# A nanobody at the surface of methyltransferase M.MthZI

The starting design was a 122-residue nanobody modelled against the type II methyltransferase M.MthZI of Methanothermobacter thermautotrophicus. Nothing was measured in the lab: every structure and every effect was a computed prediction.

Target: MKTTHRIYFKNSADMNELKDKSINLVVTSPPYPMVEIWDRLFSELNPKIEETLIDEEDGLRSYNLMHEELEKVWHEVDRVTAPGGVVIINIGDATRKIGKKFQLYPNHVRTIDFFFDRGYQVLPFIIWRKQSNKPTKFMGSGMLPPNAYVTHEHEYILIFRKEGPRQFKTEEERKLRRESAYFWEERNQWFSDVWTDLTGVSQRLNHKNLRKRAAAYPFELAYRLINMYSIMGDWVLDPFLGTGTTMIAAACAGRNSIGYELDHNFKDLIESRINETLKLSNEIVMRRINDHIEFIREKNGKYYSENYKFKVTTRQEQDIRLYYPRTYKKIKNNEFEFFYQEVNPKKERQSKLNI

Starting nanobody: DVQLVESGGGLVQAGGSLRLSCAASGFSFSYDWMYWGRQAPGKGREWVSGIGGSGDYQAYASSVKGRFTISRDNAKNTLYLQMNNLKPEDTALYYCAMGEAYGEMARYFDYWGQGTQVTVSS

Computed backbone of the complex, before any changes:
Amino acid sequence: MKTTHRIYFKNSADMNELKDKSINLVVTSPPYPMVEIWDRLFSELNPKIEETLIDEEDGLRSYNLMHEELEKVWHEVDRVTAPGGVVIINIGDATRKIGKKFQLYPNHVRTIDFFFDRGYQVLPFIIWRKQSNKPTKFMGSGMLPPNAYVTHEHEYILIFRKEGPRQFKTEEERKLRRESAYFWEERNQWFSDVWTDLTGVSQRLNHKNLRKRAAAYPFELAYRLINMYSIMGDWVLDPFLGTGTTMIAAACAGRNSIGYELDHNFKDLIESRINETLKLSNEIVMRRINDHIEFIREKNGKYYSENYKFKVTTRQEQDIRLYYPRTYKKIKNNEFEFFYQEVNPKKERQSKLNI
Amino acid sequence: DVQLVESGGGLVQAGGSLRLSCAASGFSFSYDWMYWGRQAPGKGREWVSGIGGSGDYQAYASSVKGRFTISRDNAKNTLYLQMNNLKPEDTALYYCAMGEAYGEMARYFDYWGQGTQVTVSS
């Protein structure tokens, strides 16, 4: 098994390297309009934005212009997304004072409107509970009503589907789909409309069997979404690649990927993170197996995986196969080929016992 | 009570060296990527360097590669930046950071310290 991963260092408002309808899944998080740290980026894309923020103090106009810049990318996302493809956008609303006026700028509403107006199905989406590192910044009048404000400590994971449910027409596609299934207990955890378990860098509570050290947050965010909404061999796109998290997660999930990143300075960081992930990839993927073995030990599983010689809860889990990237080759123009090995639960258990 | 505190900044002549430290408390960062960023007067924040949890993997912005060296001591929860052959263009407030930011947000990280000033005179 082999996957291909490409990075383009350019503005993703133009994705002419990608053919129409070539992408199965988009997983991305853009710059958040009206979040102050992004003002320079947006103003460099459109100098009128700085004028509306500083000279005019017109928050609504700034918000609209910033979204117009993002919508150039969403138009390209729409073009490249295949029928039945899924678009997942992690975005937060912005709370901000412009001039003397404080308000929330509802980025999730504008993003939903864009895809809804273009005929996408808005699927049930996820509220991600994410603690602020500045929880008192916008308290308003504090303890004095009515001008106090709610502390804003969540983001959205918006989920859109193009042109209805994806079809799997060949036996090869159906086999890959069955092999790409997730465990019953993973479904119960992952398909929740509120996520609170991805809340910080140091979330190792004294919790039984929840030592998720192999994958750095936000890797787990991307890894779940990729496993939930794609199959092995699918093409995953991130038009706002950043430090490479979506690409790294796609590699660990046996998916191909394409990323766009405006800042060429991230090239060295992305490659270094790829190398680190290869060292950890078997442990990352094996954690899913180990968690399942622990879960099913206390349950009366009705079905059996011949692949891994353990019980499973549902018939759909019988054909699960997990692969990890063992090595890669660096190809021209920021392209990587990853080469895979199937996990081996018996060998890994024997190795732990012999230490 | 997550806290990042930078130290080791100062005034230095062009061509000189400084070593910055960042002490972390309230969490273990031994498994997380840690970063150095900087902000020059009148400019936006700029990513400088990053290091993986084990310390085995590092990365650098092109403007500092070959001159700066990032390191960490996980037993002390401390991050370092050795800056050699300093140039006036390196004058900035330097801050350590960690982030679980996704996509473009990673440029601006969720957590950062107050910073330590580095001033390079010509």

Numbering runs sequentially along each chain, without an antibody scheme. The nanobody sat with W33 and Y35 of CDR1, framework W47, and Y57 and A59 of CDR2 along a helical stretch of the target from N265 to K279. CDR3 lay among neighboring loops and helices, with Y102 against target V27, T28, S29 and P218, and Y108 against target I37 and W38. Each variant was made from the working design, the best up to that point, and compared with it.

## The CDR1 edge

On this prediction, Y31E made binding about the same, and it was not kept. Binder Y31 had no steady partner, and the glutamate only grazed target R204, L205, H207 and R213. The pose shifted, but the new acid formed no salt bridge with either arginine. Merely lying near positive charge was apparently not enough.

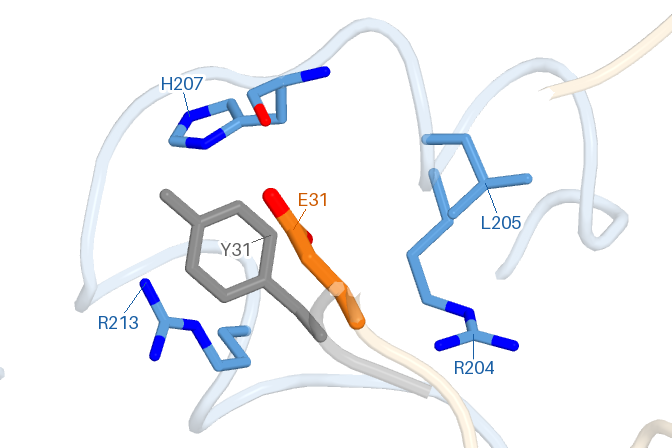
Binder Y31E near target R204, L205, H207 and R213, with the old side chain gray, the new one orange and target residues blue. These views use one predicted model apiece and draw its polar contacts as dashes; the description keeps to bonds found in a majority of the models.

## CDR3 near target P218 and V201

For binding to the target, A101V was computed to be essentially neutral, so alanine stayed. Binder A101 had brushed target P218, whereas valine rested against T243. Elsewhere, binder V2 reached target L205, and F27 and S28 reached target L210. There was evidently room for a branched side chain, though the added contacts brought no clear benefit.

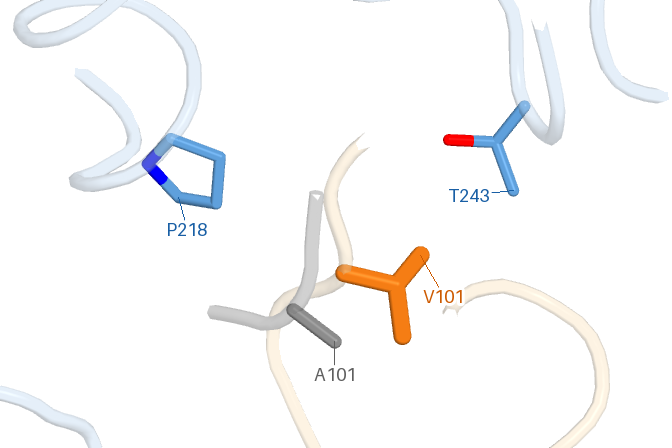
Binder A101V with target P218 and T243.

With A101S, predicted affinity fell sharply, and the variant was dropped. Where alanine had lightly touched target P218, serine left the nanobody without a reliable placement, so no new contacts could explain the cost of so small a change.

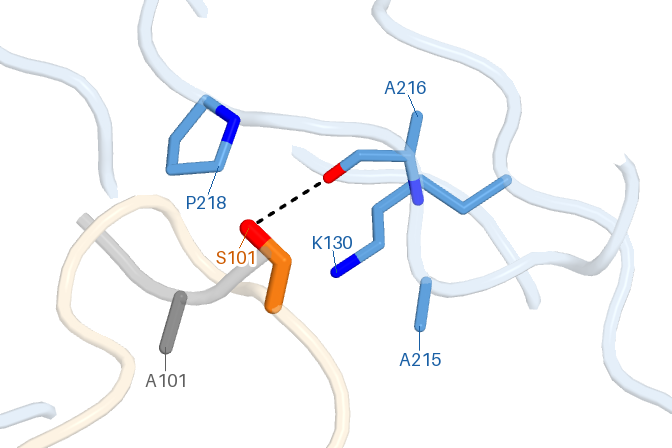
Binder A101S with target K130, A215, A216 and P218.

Carrying A101T, the binder was predicted to attach more firmly, and this became the working design. Threonine kept alanine's light touch on target P218 and also grazed Y217 and T243. It combines valine's branching with serine's hydroxyl, and since neither helped alone, the combination may have mattered. Such faint contacts could not establish why.

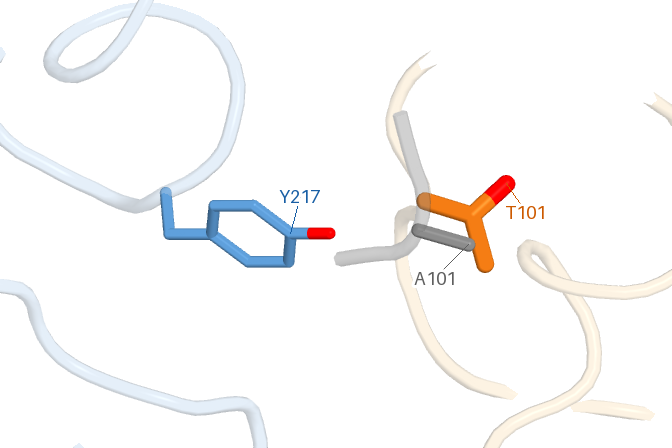
Binder A101T beside target Y217.

The G99S variant seemed, in the model, to bind far less strongly than the working design, and was discarded. Binder G99 had only skimmed target V201, and with serine no dependable pose emerged. Glycine fits tight spaces and allows unusual backbone angles, so it may have been needed for the shape of CDR3.

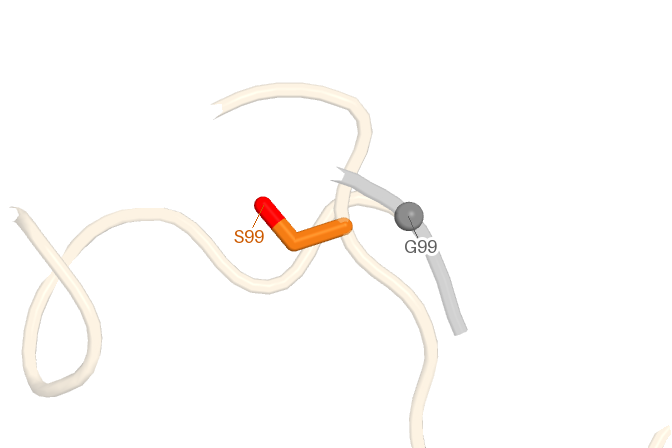
Binder G99S, with the old binder laid onto the new pose and no target residue close enough to draw.

## CDR2 along the helix

The prediction for G52S/Q58T was stronger binding, and both mutations were carried forward. Binder position 52 grazed target E276 before and after, while position 58 kept its backbone hydrogen bond to target S272. The gains appeared in CDR3, where T101 and Y102 settled against target Y217. The pair may have adjusted how the nanobody sat, but neither mutation was tested alone.

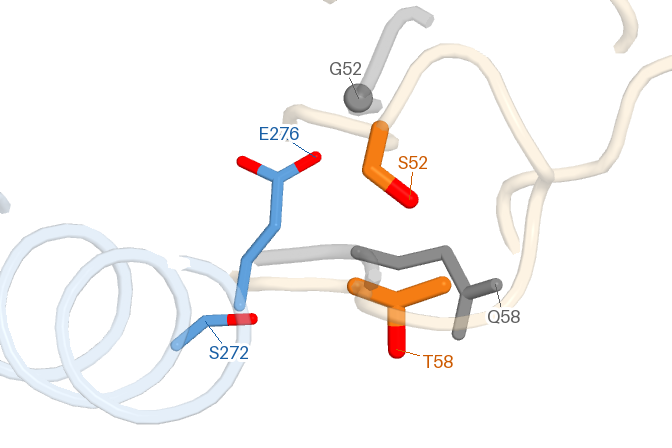
Binder G52S/Q58T with target S272 and E276.

## CDR3 around target S29 and W38

E104H had no appreciable effect on modelled binding to the target and was not kept. Binder E104 lay against target P31, W38 and F240, with its negative charge close to target E261. Histidine kept the packing and removed the like-charge pairing. Any relief may have been offset elsewhere: binder S28 gained a hydrogen bond to target K208, but D32 lost its salt bridge to target R204.

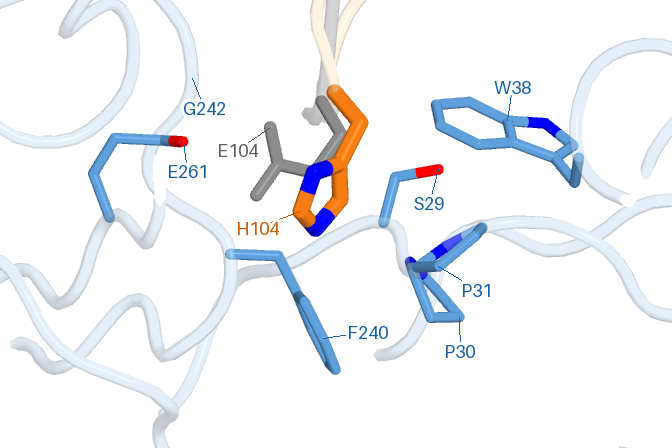
Binder E104H among target P31, W38, F240 and E261.

When the binder was modified by Y108V, its predicted affinity fell, so tyrosine stayed. Y108 had leaned on target I37 and hydrogen-bonded to its backbone. Valine contacted target I37 and W38 but had no hydroxyl for that bond, a plausible cause of the decline. The salt bridge from binder D56 to target K279 also disappeared.

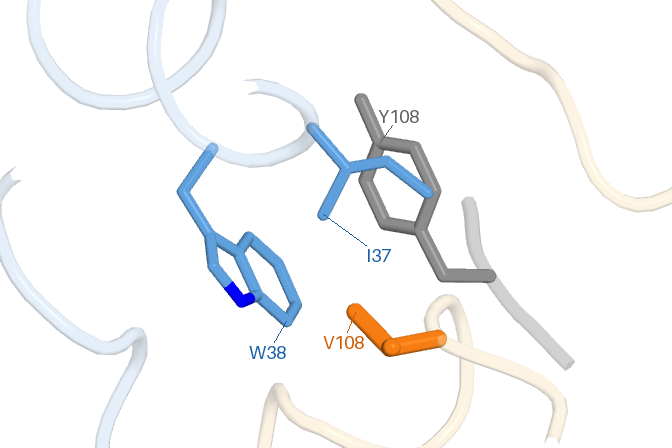
Binder Y108V beside target I37 and W38.

Carrying Y102D, the binder was expected to attach far less firmly, and the mutation was rejected. The tyrosine had been enclosed by target T28, S29, Y217, P218, L221, A222 and T245, with hydrogen bonds to T246 and the backbone of V27. Aspartate gave no trustworthy pose. A short, charged side chain would probably leave this pocket underfilled and be costly to strip of water.

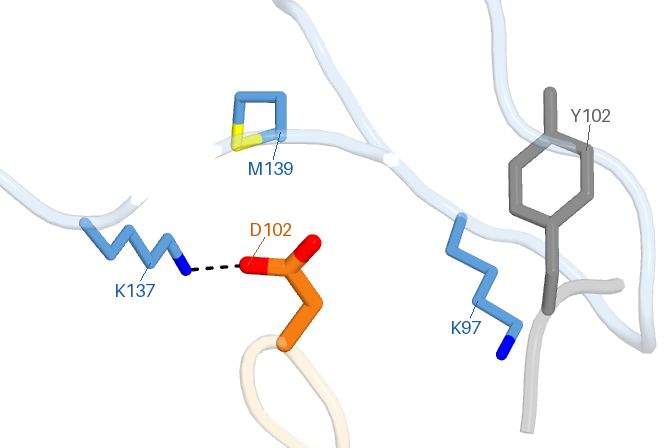
Binder Y102D, with the old binder laid onto the new pose and target K97, K137 and M139 drawn.

## CDR1 against target L269

The Y35W variant appeared to bind much less strongly than the working design in the prediction, and was set aside. Both rings contacted target L269, but with tryptophan the pose shifted. Binder G26, S28 and Y31 found partners at target Q203 and R204, while W33, M98 and T101 lost target S272, V201 and Y217, respectively. The larger ring probably pushed the nanobody out of its seat.

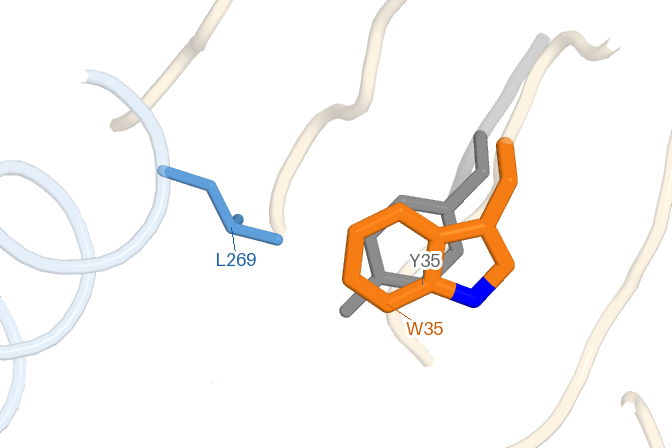
Binder Y35W beside target L269.

## CDR3 between target S29 and F240

On this prediction, E104G made binding stronger, and it joined the working design. Glycine gave up the glutamate's packing against target P31, W38 and F240, and its backbone formed hydrogen bonds with the backbones of target S29 and F240. The like charge near target E261 also went. Since histidine had removed that charge without benefit, the new backbone bonds were the likelier explanation.

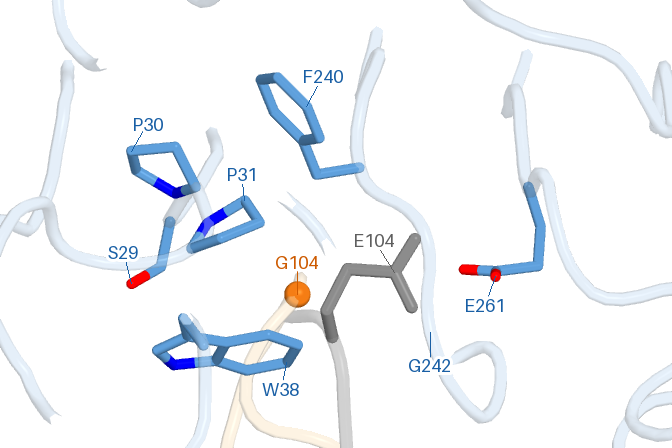
Binder E104G among target S29, P31, W38, F240 and E261.

## CDR2 from target D268 to K279

A59Y was computed to be strongly unfavorable for binding and was dropped. Binder A59 had fitted against target D268 and L269, whereas the tyrosine variant could not be placed with confidence. Both flanking binder residues held the helix through backbone hydrogen bonds, which suggested an approach too close for an aromatic ring.

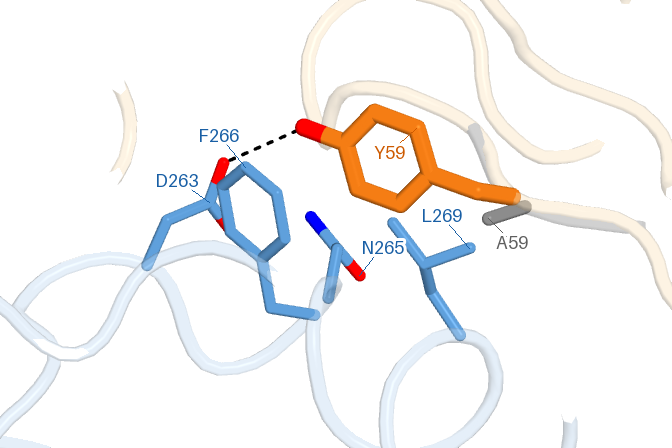
Binder A59Y, with the old binder laid onto the new pose and target D263, N265, F266 and L269 drawn.

With Y57Q, predicted affinity fell, and tyrosine was retained. Its ring had spanned target N275, E276 and K279; glutamine kept the first two but lost K279. A broad ring probably suited the lysine's long aliphatic chain better. Binder E100 and Y102 also came away from target P218, so the cost may not have been purely local.

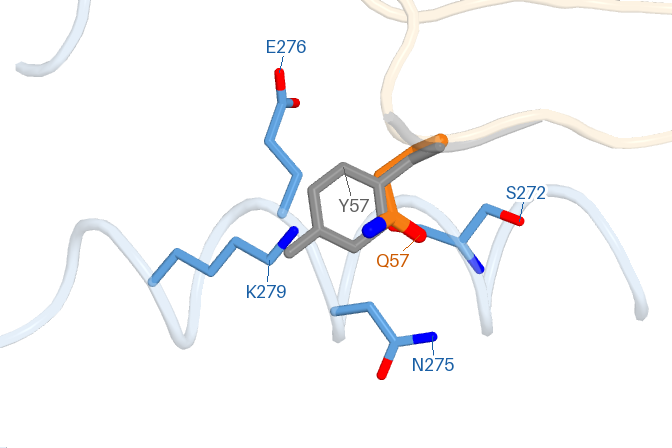
Binder Y57Q with target S272, N275, E276 and K279.

## CDR3 near target T246 and F240

Carrying Y102F/G104M, the binder was predicted to attach slightly less firmly, and the pair was not kept. Phenylalanine stayed in the pocket but lost tyrosine's hydrogen bonds to target V27, Y217 and T246. Methionine preserved the backbone bonds to target S29 and F240, showing that they did not require glycine, and added packing against P30, P31, W38, L41 and F240. That packing may have partly offset the missing hydroxyl, but the two effects could not be separated.

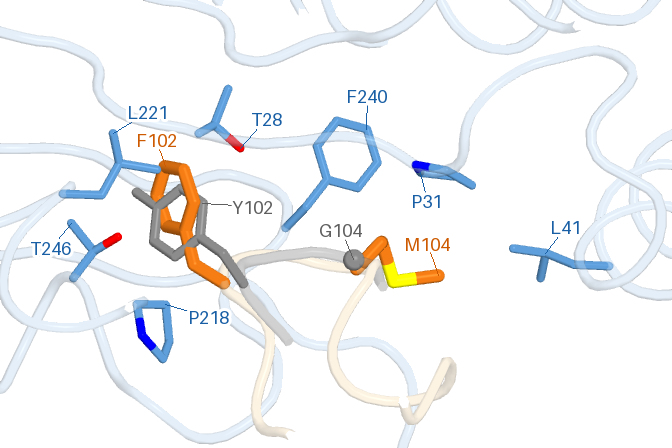
Binder Y102F/G104M with target T28, P31, L41, P218, L221, F240 and T246.

## The whole interface

The best design carried G52S/Q58T/A101T/E104G. Its predicted binding was far better than that of the start, and its interface was modelled with confidence.

Final nanobody: DVQLVESGGGLVQAGGSLRLSCAASGFSFSYDWMYWGRQAPGKGREWVSGISGSGDYTAYASSVKGRFTISRDNAKNTLYLQMNNLKPEDTALYYCAMGETYGGMARYFDYWGQGTQVTVSS

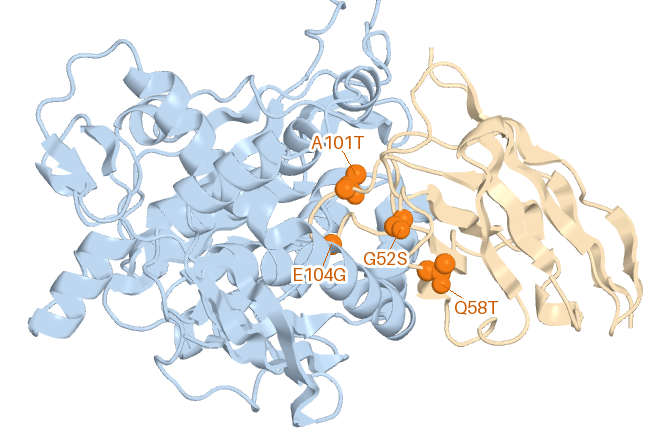
The final complex, with the target pale blue, the binder pale orange and side chains that differ from the start as orange spheres.

The predictions favored a binder that held two neighboring surfaces. On one, CDR3 did best with tyrosine at 102, filling and hydrogen-bonding within its pocket, and tyrosine at 108, reaching the backbone of target I37. Glycine was preferred at 99, threonine at 101, and at 104 a residue whose backbone could pair with target S29 and F240, as glycine's did.

Along the target helix, they favored a close fit, with binder W33 and W47 as steady contacts, tyrosines at 35 and 57, a small residue at 59, and S52 together with T58. An acid at binder position 31 offered nothing. The changes they most strongly disfavored were extra bulk at 35 or 59, serine at 99 or 101, and a short, charged side chain in place of the ring at 102.